Reading a nanobody interface, one replacement at a time

The target is a DUF1311 domain-containing protein from Hyphomicrobiales, and the sequence shown may be only one domain of it. The binder is a nanobody of 125 residues. Every structure and every binding outcome here is computed from predicted structures; none is measured.

Target sequence: MRKAIFAITLLASPAFAQDAPLNYDIAKLCEWQNTNNSMDVAECTKLETEAQAAVAELEGKADAKRKEDCTTETRNYSGDSGFASYTVYAGCLKDGPGSL

Starting nanobody sequence: QVQLVESGGGLVQAGGSLRLACIASGRTFSIRAMAWFRQAPGKEREFVAAIRGSDGSTYYGESVKGRFTISRDNAKNTVYLQMNRLKPEDTAVYFCAAVLFFLSAEDLRDRVAFWGQGTQVTVSS

Here is the predicted structure of the unmutated complex.
Amino acid sequence: MRKAIFAITLLASPAFAQDAPLNYDIAKLCEWQNTNNSMDVAECTKLETEAQAAVAELEGKADAKRKEDCTTETRNYSGDSGFASYTVYAGCLKDGPGSL
Amino acid sequence: QVQLVESGGGLVQAGGSLRLACIASGRTFSIRAMAWFRQAPGKEREFVAAIRGSDGSTYYGESVKGRFTISRDNAKNTVYLQMNRLKPEDTAVYFCAAVLFFLSAEDLRDRVAFWGQGTQVTVSS
Repeated sequence: MRKAIFAITLLASPAFAQDAPLNYDIAKLCEWQNTNNSMDVAECTKLETEAQAAVAELEGKADAKRKEDCTTETRNYSGDSGFASYTVYAGCLKDGPGSL
Repeated sequence: QVQLVESGGGLVQAGGSLRLACIASGRTFSIRAMAWFRQAPGKEREFVAAIRGSDGSTYYGESVKGRFTISRDNAKNTVYLQMNRLKPEDTAVYFCAAVLFFLSAEDLRDRVAFWGQGTQVTVSS
């Protein structure tokens, strides 16, 4: 009887973490990168747009584990900006989770 | 998000050697390649060398192939450029670069996300 109460309440959080979509907005990410890292907005936008175009094919080649790991890495990269980077996600899908 | 700091530049005679280092910090897990570029006065920034994080594959510009060697030490988040048989034409500011996504060695050259501040290398006759 005791196990039904807490398991149900906590499962919502893990499910969102595993399946929650990444929060993409290239314009807002690149504005943040310009303000906080002096990255040129046009260059940031170019890099993100080109990576975005590659995602569909890269996801089609990746298994579920790879997509899960790369979603986690991309969320961790988002950090203070709150926005996901297509370059990080695409790079992870292609070359695997970070190891440098 | 990623910071790059170069060191090891200086003055060296032609025929000599020099070793540059680039230390990466911050979200280094996102780096898929590290590269070196250089820029001589009045010239465009030129690709020198790159190393792929996932498998250690290396790529070199034509002007340095056979003389320069790029390598890495993952424990220190550091990439090195060993420069041998230096020529006056190698005089430039050398920049470390980080790439987060690329499709090919050619593509890599146009996909730098983060730059270091640069270190001066001067090769005298």

Residues are numbered sequentially along each chain, so the nanobody numbers follow no antibody scheme. The site on the target is mostly helical. It offers a nonpolar patch (Ala51, Ala54, Leu58, Ala90, Gly91), aromatic Trp32 and Tyr77, and charged Glu50, Glu73, Asp80, Lys94 and Asp95. A loop from Gly96 to Leu100 lies at one edge. In the starting model, the nanobody's Phe101 fills the nonpolar patch, while its Arg32, Arg52 and Arg111 pair with target acids. Each mutant below is compared with the working design, the best one so far.

Where does the Ala105Pro mutant land relative to the working design? Ala105 is in the third binding loop, CDR3, and has no steady contact with the target.

Result: On par, by prediction. Pro105 makes no steady contact either. Elsewhere the model loses the bond from Arg32 to the backbone of the target's Gly96, Phe101's contact with Thr87, and a backbone bond from Asp110 to Lys46. The ranking barely registers these losses, so they may matter little. The working design stays as it is.

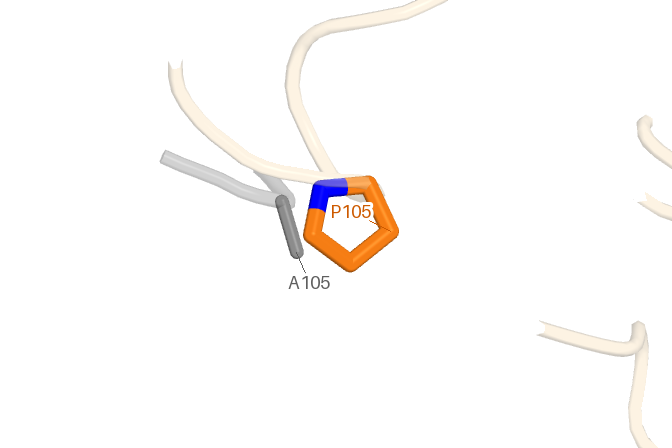
Close-up of Ala105Pro, with the old side chain in gray and the new one in orange; no target residue is close enough to be drawn in blue. Throughout, dashed lines are the polar contacts of just the one model drawn; the description keeps to bonds found in a majority of the models.

Good or bad for binding: Phe114Ala? Phe114, late in CDR3, rests against the target's Met39.

Result: Bad, with a large predicted loss. Ala114 has no steady target contact, and Gln1 of the nanobody also loses its packing on Tyr77. A new backbone bond between Phe29 and Ser99 does not make up for this. The likely reason is size: alanine is too small to replace the nonpolar surface that phenylalanine offers Met39. The replacement is dropped.

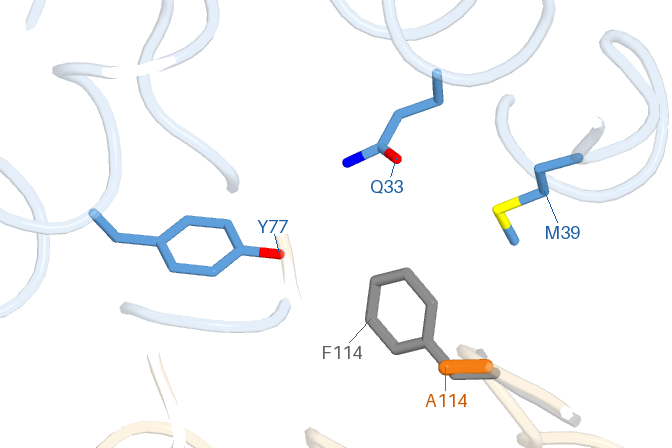
Close-up of Phe114Ala, with the target's Gln33, Met39 and Tyr77.

Does Phe101Tyr confer improved recognition of the target? Phe101, in CDR3, packs against Ala51, Ala54, Leu58, Thr87, Ala90 and Gly91, the broadest contact in the nanobody.

Result: No, predicted recognition worsens. Tyr101 keeps most of these neighbors, loses Leu58 and gains Lys94, while Asn74 newly touches Leu100. The contact list is nearly intact, so the cause is probably the added hydroxyl, a polar group in largely nonpolar surroundings. Phe101 remains.

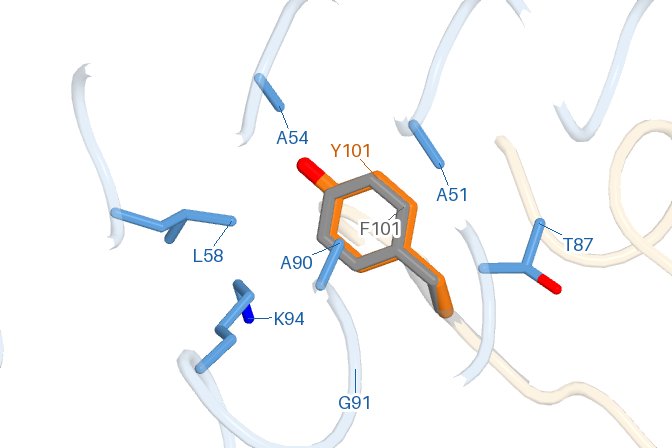
Close-up of Phe101Tyr, with the target's Ala51, Ala54, Leu58, Thr87, Ala90, Gly91 and Lys94.

Is binding lost with Ser54Asn? Ser54, in the second loop, CDR2, sits against the target's Asp95.

Result: No, it is preserved in the prediction. Asn54 touches Asp95 just as serine does. Both side chains are polar and uncharged, which plausibly explains the small effect. With no gain to carry forward, the working design keeps Ser54.

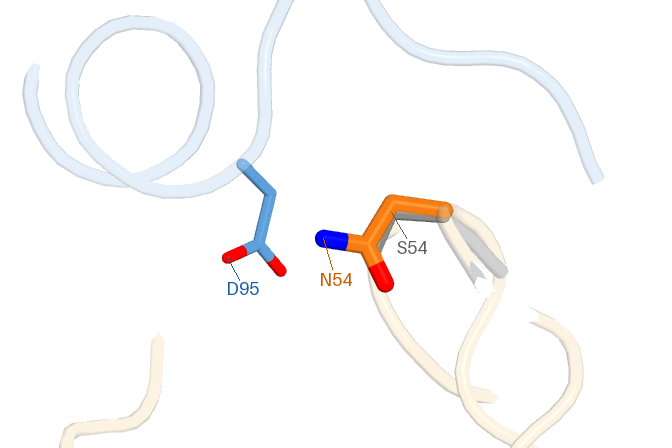
Close-up of Ser54Asn, with the target's Asp95.

Rate Phe102Glu: helps, hurts, or neutral? Phe102, next to Phe101 in CDR3, lies near the target's Lys94 and Asp95 but makes only marginal contact with them.

Result: Hurts, and severely, according to the model. No trustworthy binding pose emerges, so there are no new contacts to read. One plausible cause is the exchange of a large aromatic group for an acidic one close to Asp95, although nearby Lys94 should partly offset that repulsion. Phe102 stays.

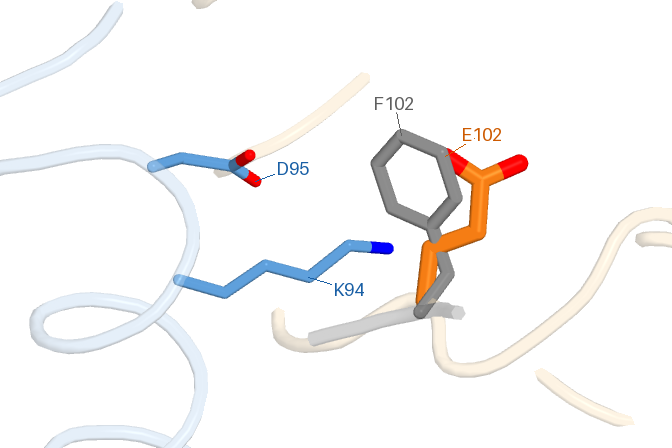
Close-up of Phe102Glu, with the target's Lys94 and Asp95.

Does a mutant with two replacements, Ile31Asp and Phe101Ser, make the binder bind the target better? Ile31, in the first loop, CDR1, packs on the target's Leu100. Phe101 fills the nonpolar patch described above.

Result: No, it is predicted to bind far worse, again without a reliable pose. Both replacements put a polar or charged side chain where a nonpolar one faces nonpolar target residues, a likely source of trouble. The pair was modelled together, so the damage cannot be divided between them. Neither is carried forward.

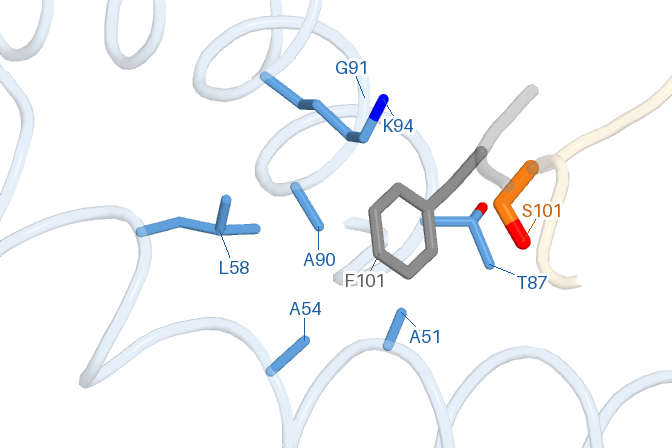
Close-up of Phe101Ser, the mutant laid onto the earlier design's pose, with the target's Ala51, Ala54, Leu58, Thr87, Ala90, Gly91 and Lys94.

Where does the Leu103Pro mutant land relative to the working design? Leu103, in CDR3, packs along the target's Lys94.

Result: Below it, by prediction. Pro103 keeps only a marginal contact with Lys94. Proline's smaller side chain probably covers less of the lysine than leucine does. Leu103 is retained.

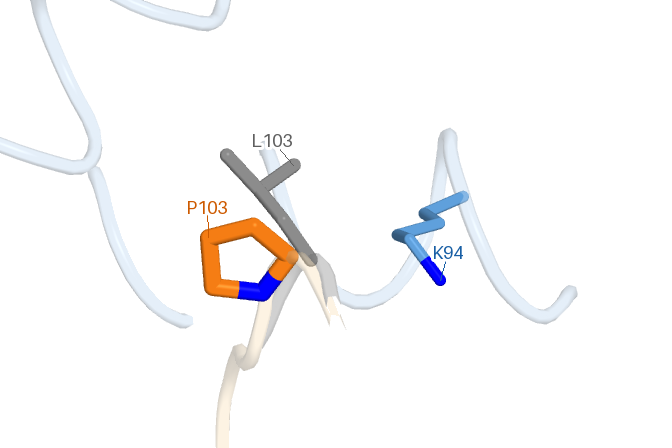
Close-up of Leu103Pro, with the target's Lys94.

Good or bad for binding: Arg32Lys together with Ser54Ala? Arg32, in CDR1, forms a salt bridge with the target's Glu73, bonds to the backbone of Gly91 and Gly96, and packs on Gly91, Cys92 and Asp95. Ser54 touches Asp95.

Result: Good; predicted binding improves, and both replacements enter the working design. Lys32 keeps the salt bridge to Glu73 and the packing on Gly91 and Cys92, but loses both backbone bonds and the contact with Asp95. Ala54 still touches Asp95. Elsewhere, Arg27 now packs on Asp80, Asn74 on Leu100, and Phe102 gains a backbone bond to Lys94, while three older contacts disappear: Arg27's bond to the backbone of Tyr77, Phe101's packing on Thr87 and Asp110's backbone bond to Lys46. Lysine preserves the positive charge that Glu73 favors, which may be why the exchange is tolerated, but the pair does not show which replacement brings the gain.

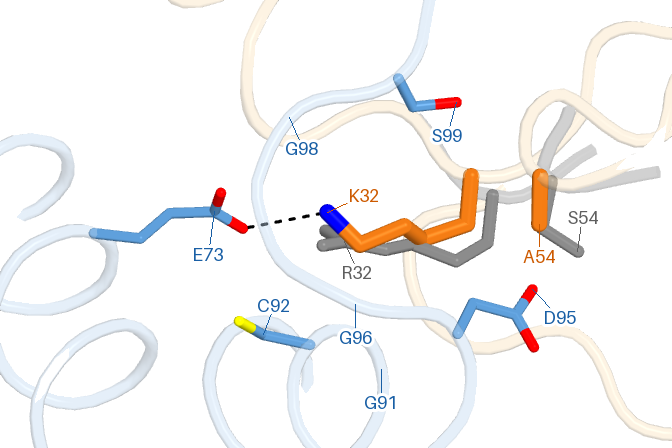
Close-up of Arg32Lys and Ser54Ala, with the target's Glu73, Gly91, Cys92, Asp95, Gly96, Gly98 and Ser99.

Does Ser30Asn confer improved recognition of the target? Ser30, in CDR1, packs on the target's Tyr77 and Val88.

Result: No, predicted recognition worsens greatly. Yet Asn30 keeps both neighbors and adds a hydrogen bond to Glu73. Gln1 loses its contacts with Tyr77, and Phe29 loses Asn76, but other bonds appear, including one from Lys32 to the backbone of Gly96. These contacts do not clearly explain so large a drop. Ser30 stays.

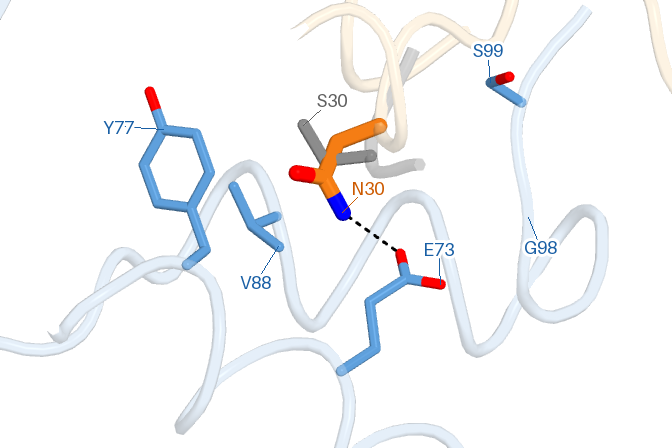
Close-up of Ser30Asn, with the target's Glu73, Tyr77, Val88, Gly98 and Ser99.

Is binding lost with Ser30Ile, at the same position? The old serine contacts are again Tyr77 and Val88.

Result: No, the model has it preserved. Ile30 packs on the same two residues, and a nonpolar side chain suits that contact. Lys32 and Arg72 gain bonds to the backbone of Gly96 and Leu100, while Arg27 loses its packing on Asp80. None of this moves the ranking, and the working design is unchanged.

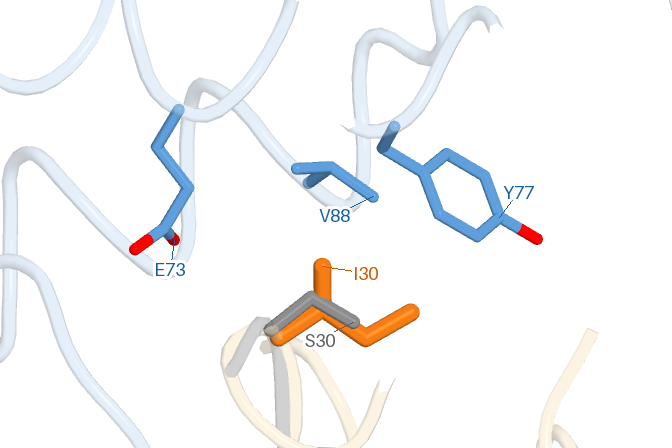
Close-up of Ser30Ile, with the target's Glu73, Tyr77 and Val88.

Rate Arg27Leu together with Gly53Leu: helps, hurts, or neutral? Arg27, in CDR1, now forms a salt bridge with the target's Asp80, bonds to the backbone of Asn76 and packs on Tyr77. Gly53, in CDR2, only grazes Ser99.

Result: Hurts, by prediction. Leu27 has no steady target contact, whereas Leu53 packs on Leu100. Gln1 also loses several contacts, though Val2 picks up new ones with Asn37. Losing a positive charge opposite Asp80 is the likelier problem, but this pair alone cannot prove it. Neither replacement is kept.

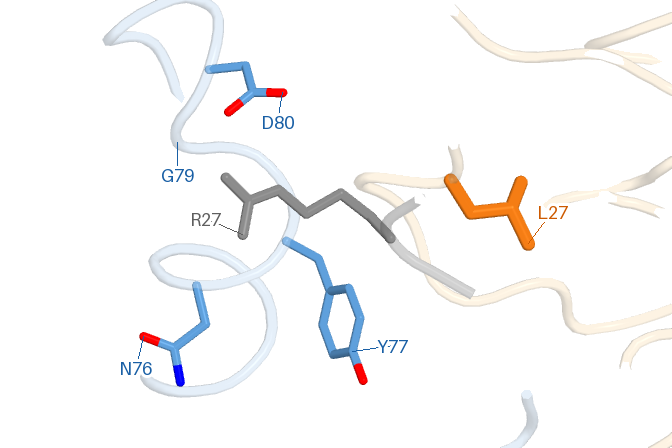
Close-up of Arg27Leu, with the target's Asn76, Tyr77, Gly79 and Asp80.

Does Arg27Leu, now alone, make the binder bind the target better? The arginine starts from the same contacts with Asp80, Asn76 and Tyr77.

Result: No, it is predicted to bind far worse. Leu27 again finds no steady contact, the whole pose shifts, and Gln1 loses its hold on Trp32 and its bonds to Asn37 and Tyr77. The single replacement shows that losing Arg27 is harmful by itself, consistent with a lost salt bridge. The paired mutant fell less far, so Leu53 may soften the damage. Arg27 stays.

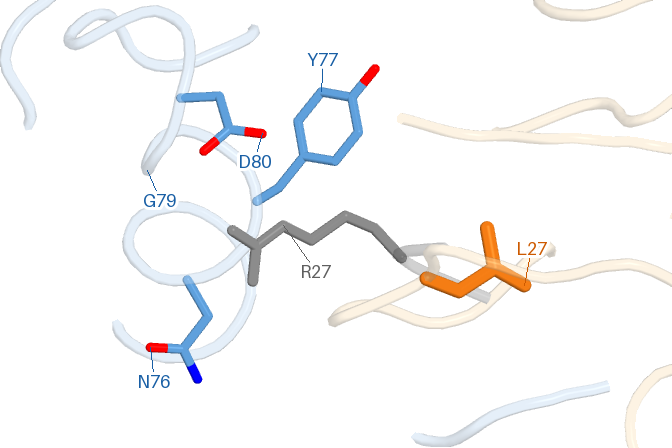
Close-up of Arg27Leu alone, with the target's Asn76, Tyr77, Gly79 and Asp80.

Where does the Arg52Ser mutant land relative to the working design? Arg52, in CDR2, forms a salt bridge with the target's Asp95 but also sits near Lys94, a like charge.

Result: Below it, the model predicts. Ser52 makes no steady contact. Some neighbors gain contacts, such as Arg72 with Leu100, but the attraction to Asp95 is gone. That attraction apparently outweighs any relief from the repulsion by Lys94. Arg52 remains.

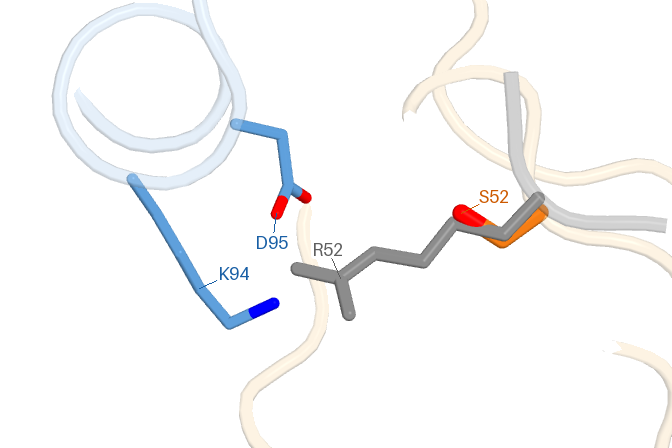
Close-up of Arg52Ser, with the target's Lys94 and Asp95.

Good or bad for binding: Met34Val? Met34, in CDR1, packs on the target's Leu100.

Result: Good; predicted binding improves, and Val34 joins the working design. Val34 still packs on Leu100, so the nonpolar match survives with a smaller side chain. Lys32 now also reaches Asp95 and the backbone of Gly96, and Arg27 regains its bond to the backbone of Tyr77 while losing its packing on Asp80. These shifts may contribute, but the Lys32 bond to Gly96 also appears in mutants that do not improve, so it cannot be the whole explanation.

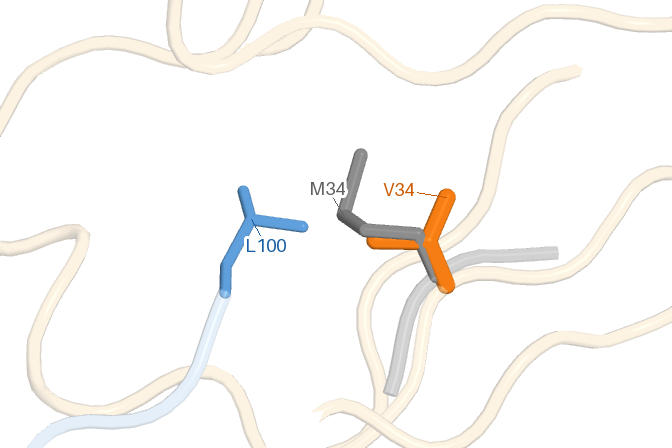
Close-up of Met34Val, with the target's Leu100.

Does Leu100Ala together with Phe101Val confer improved recognition of the target? The nanobody's Leu100 packs on the target's Tyr77 and Thr87, and Phe101 covers the nonpolar patch as well as Lys94.

Result: No, predicted recognition worsens greatly, and no dependable pose remains. Both new side chains are nonpolar but smaller, so lost contact area is the probable cause. The shares of the two cannot be separated. Both old residues stay.

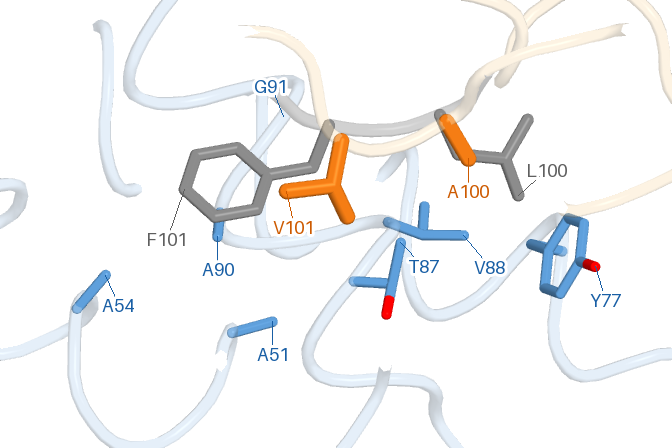
Close-up of Phe101Val and Leu100Ala, the mutant laid onto the earlier design's pose, with the target's Ala51, Ala54, Tyr77, Thr87, Val88, Ala90 and Gly91.

Is binding lost with Ala113Tyr? Ala113, in CDR3, lies at the margin of the target's Met39 and Leu47.

Result: No, it is preserved in the prediction. Tyr113 packs on Met39, Leu47 and Thr87 and bonds to Glu48. Meanwhile Gln1 loses its backbone bond to Asn37, Asn74 its contact with Leu100, and the nanobody's Leu100 its contact with Tyr77. The gains and losses may cancel. Ala113 stays.

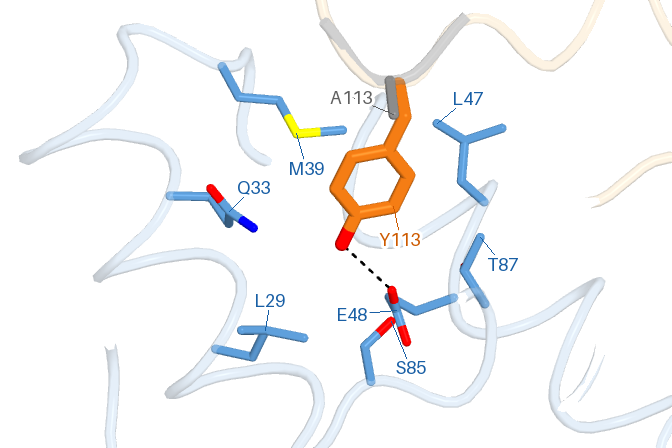
Close-up of Ala113Tyr, with the target's Leu29, Gln33, Met39, Leu47, Glu48, Ser85 and Thr87.

Rate Asp110Glu: helps, hurts, or neutral? Asp110, in CDR3, lies at the fringe of the target's Lys46 and Leu47.

Result: Neutral, by prediction. Glu110 stays just as peripheral, adding only a slight approach to Glu43. The charge is unchanged and the contact is weak either way, which fits the flat outcome. The working design keeps Asp110.

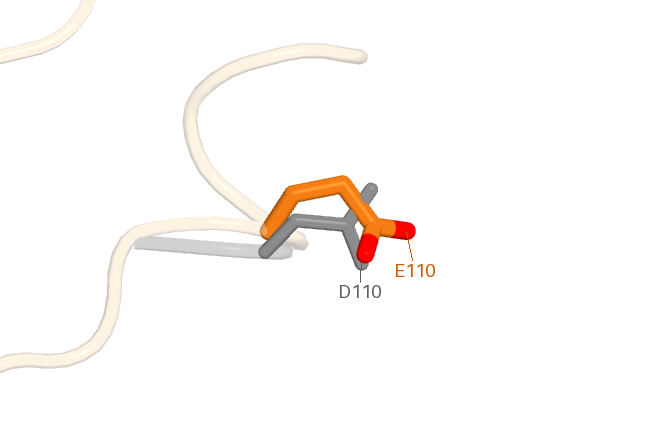
Close-up of Asp110Glu; no target residue is close enough to be drawn.

The best design overall is therefore the start with Arg32Lys, Ser54Ala and Met34Val, and it is predicted to bind far better than the start.

Final nanobody sequence: QVQLVESGGGLVQAGGSLRLACIASGRTFSIKAVAWFRQAPGKEREFVAAIRGADGSTYYGESVKGRFTISRDNAKNTVYLQMNRLKPEDTAVYFCAAVLFFLSAEDLRDRVAFWGQGTQVTVSS

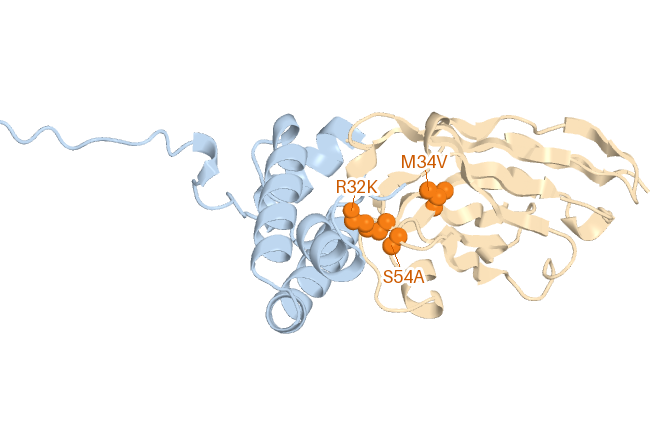
The whole final complex, target in pale blue and nanobody in pale orange, with the side chains that differ from the start as orange spheres.

What does this target want from a binder? The predictions favor a large, purely nonpolar aromatic at position 101, facing Ala51, Ala54, Leu58 and Ala90: tyrosine there is worse, and serine and valine fail in mutants that also carry a second replacement. They favor phenylalanine over alanine at 114, beside Met39, phenylalanine over glutamate at 102, and leucine over proline at 103, against Lys94.

Positive charge matters where the target is acidic. Arg27 opposite Asp80 and Arg52 opposite Asp95 are both costly to lose. At 32, lysine keeps the pairing with Glu73 and belongs to an improved mutant, though its own share is unknown because Ser54Ala came with it. At 34, valine is favored over methionine against Leu100. Position 30 accepts serine or isoleucine but not asparagine, for reasons the contacts leave unclear.

Positions 105, 110 and 113 tolerate the replacements modelled there, and extra contacts at 113 bring no predicted gain. What the predictions advise against is shrinking the nonpolar side chains of CDR3, placing an acid at 102, or removing the arginines that face target acids. A new hydrogen bond, as Asn30 shows, is no guarantee of better predicted binding.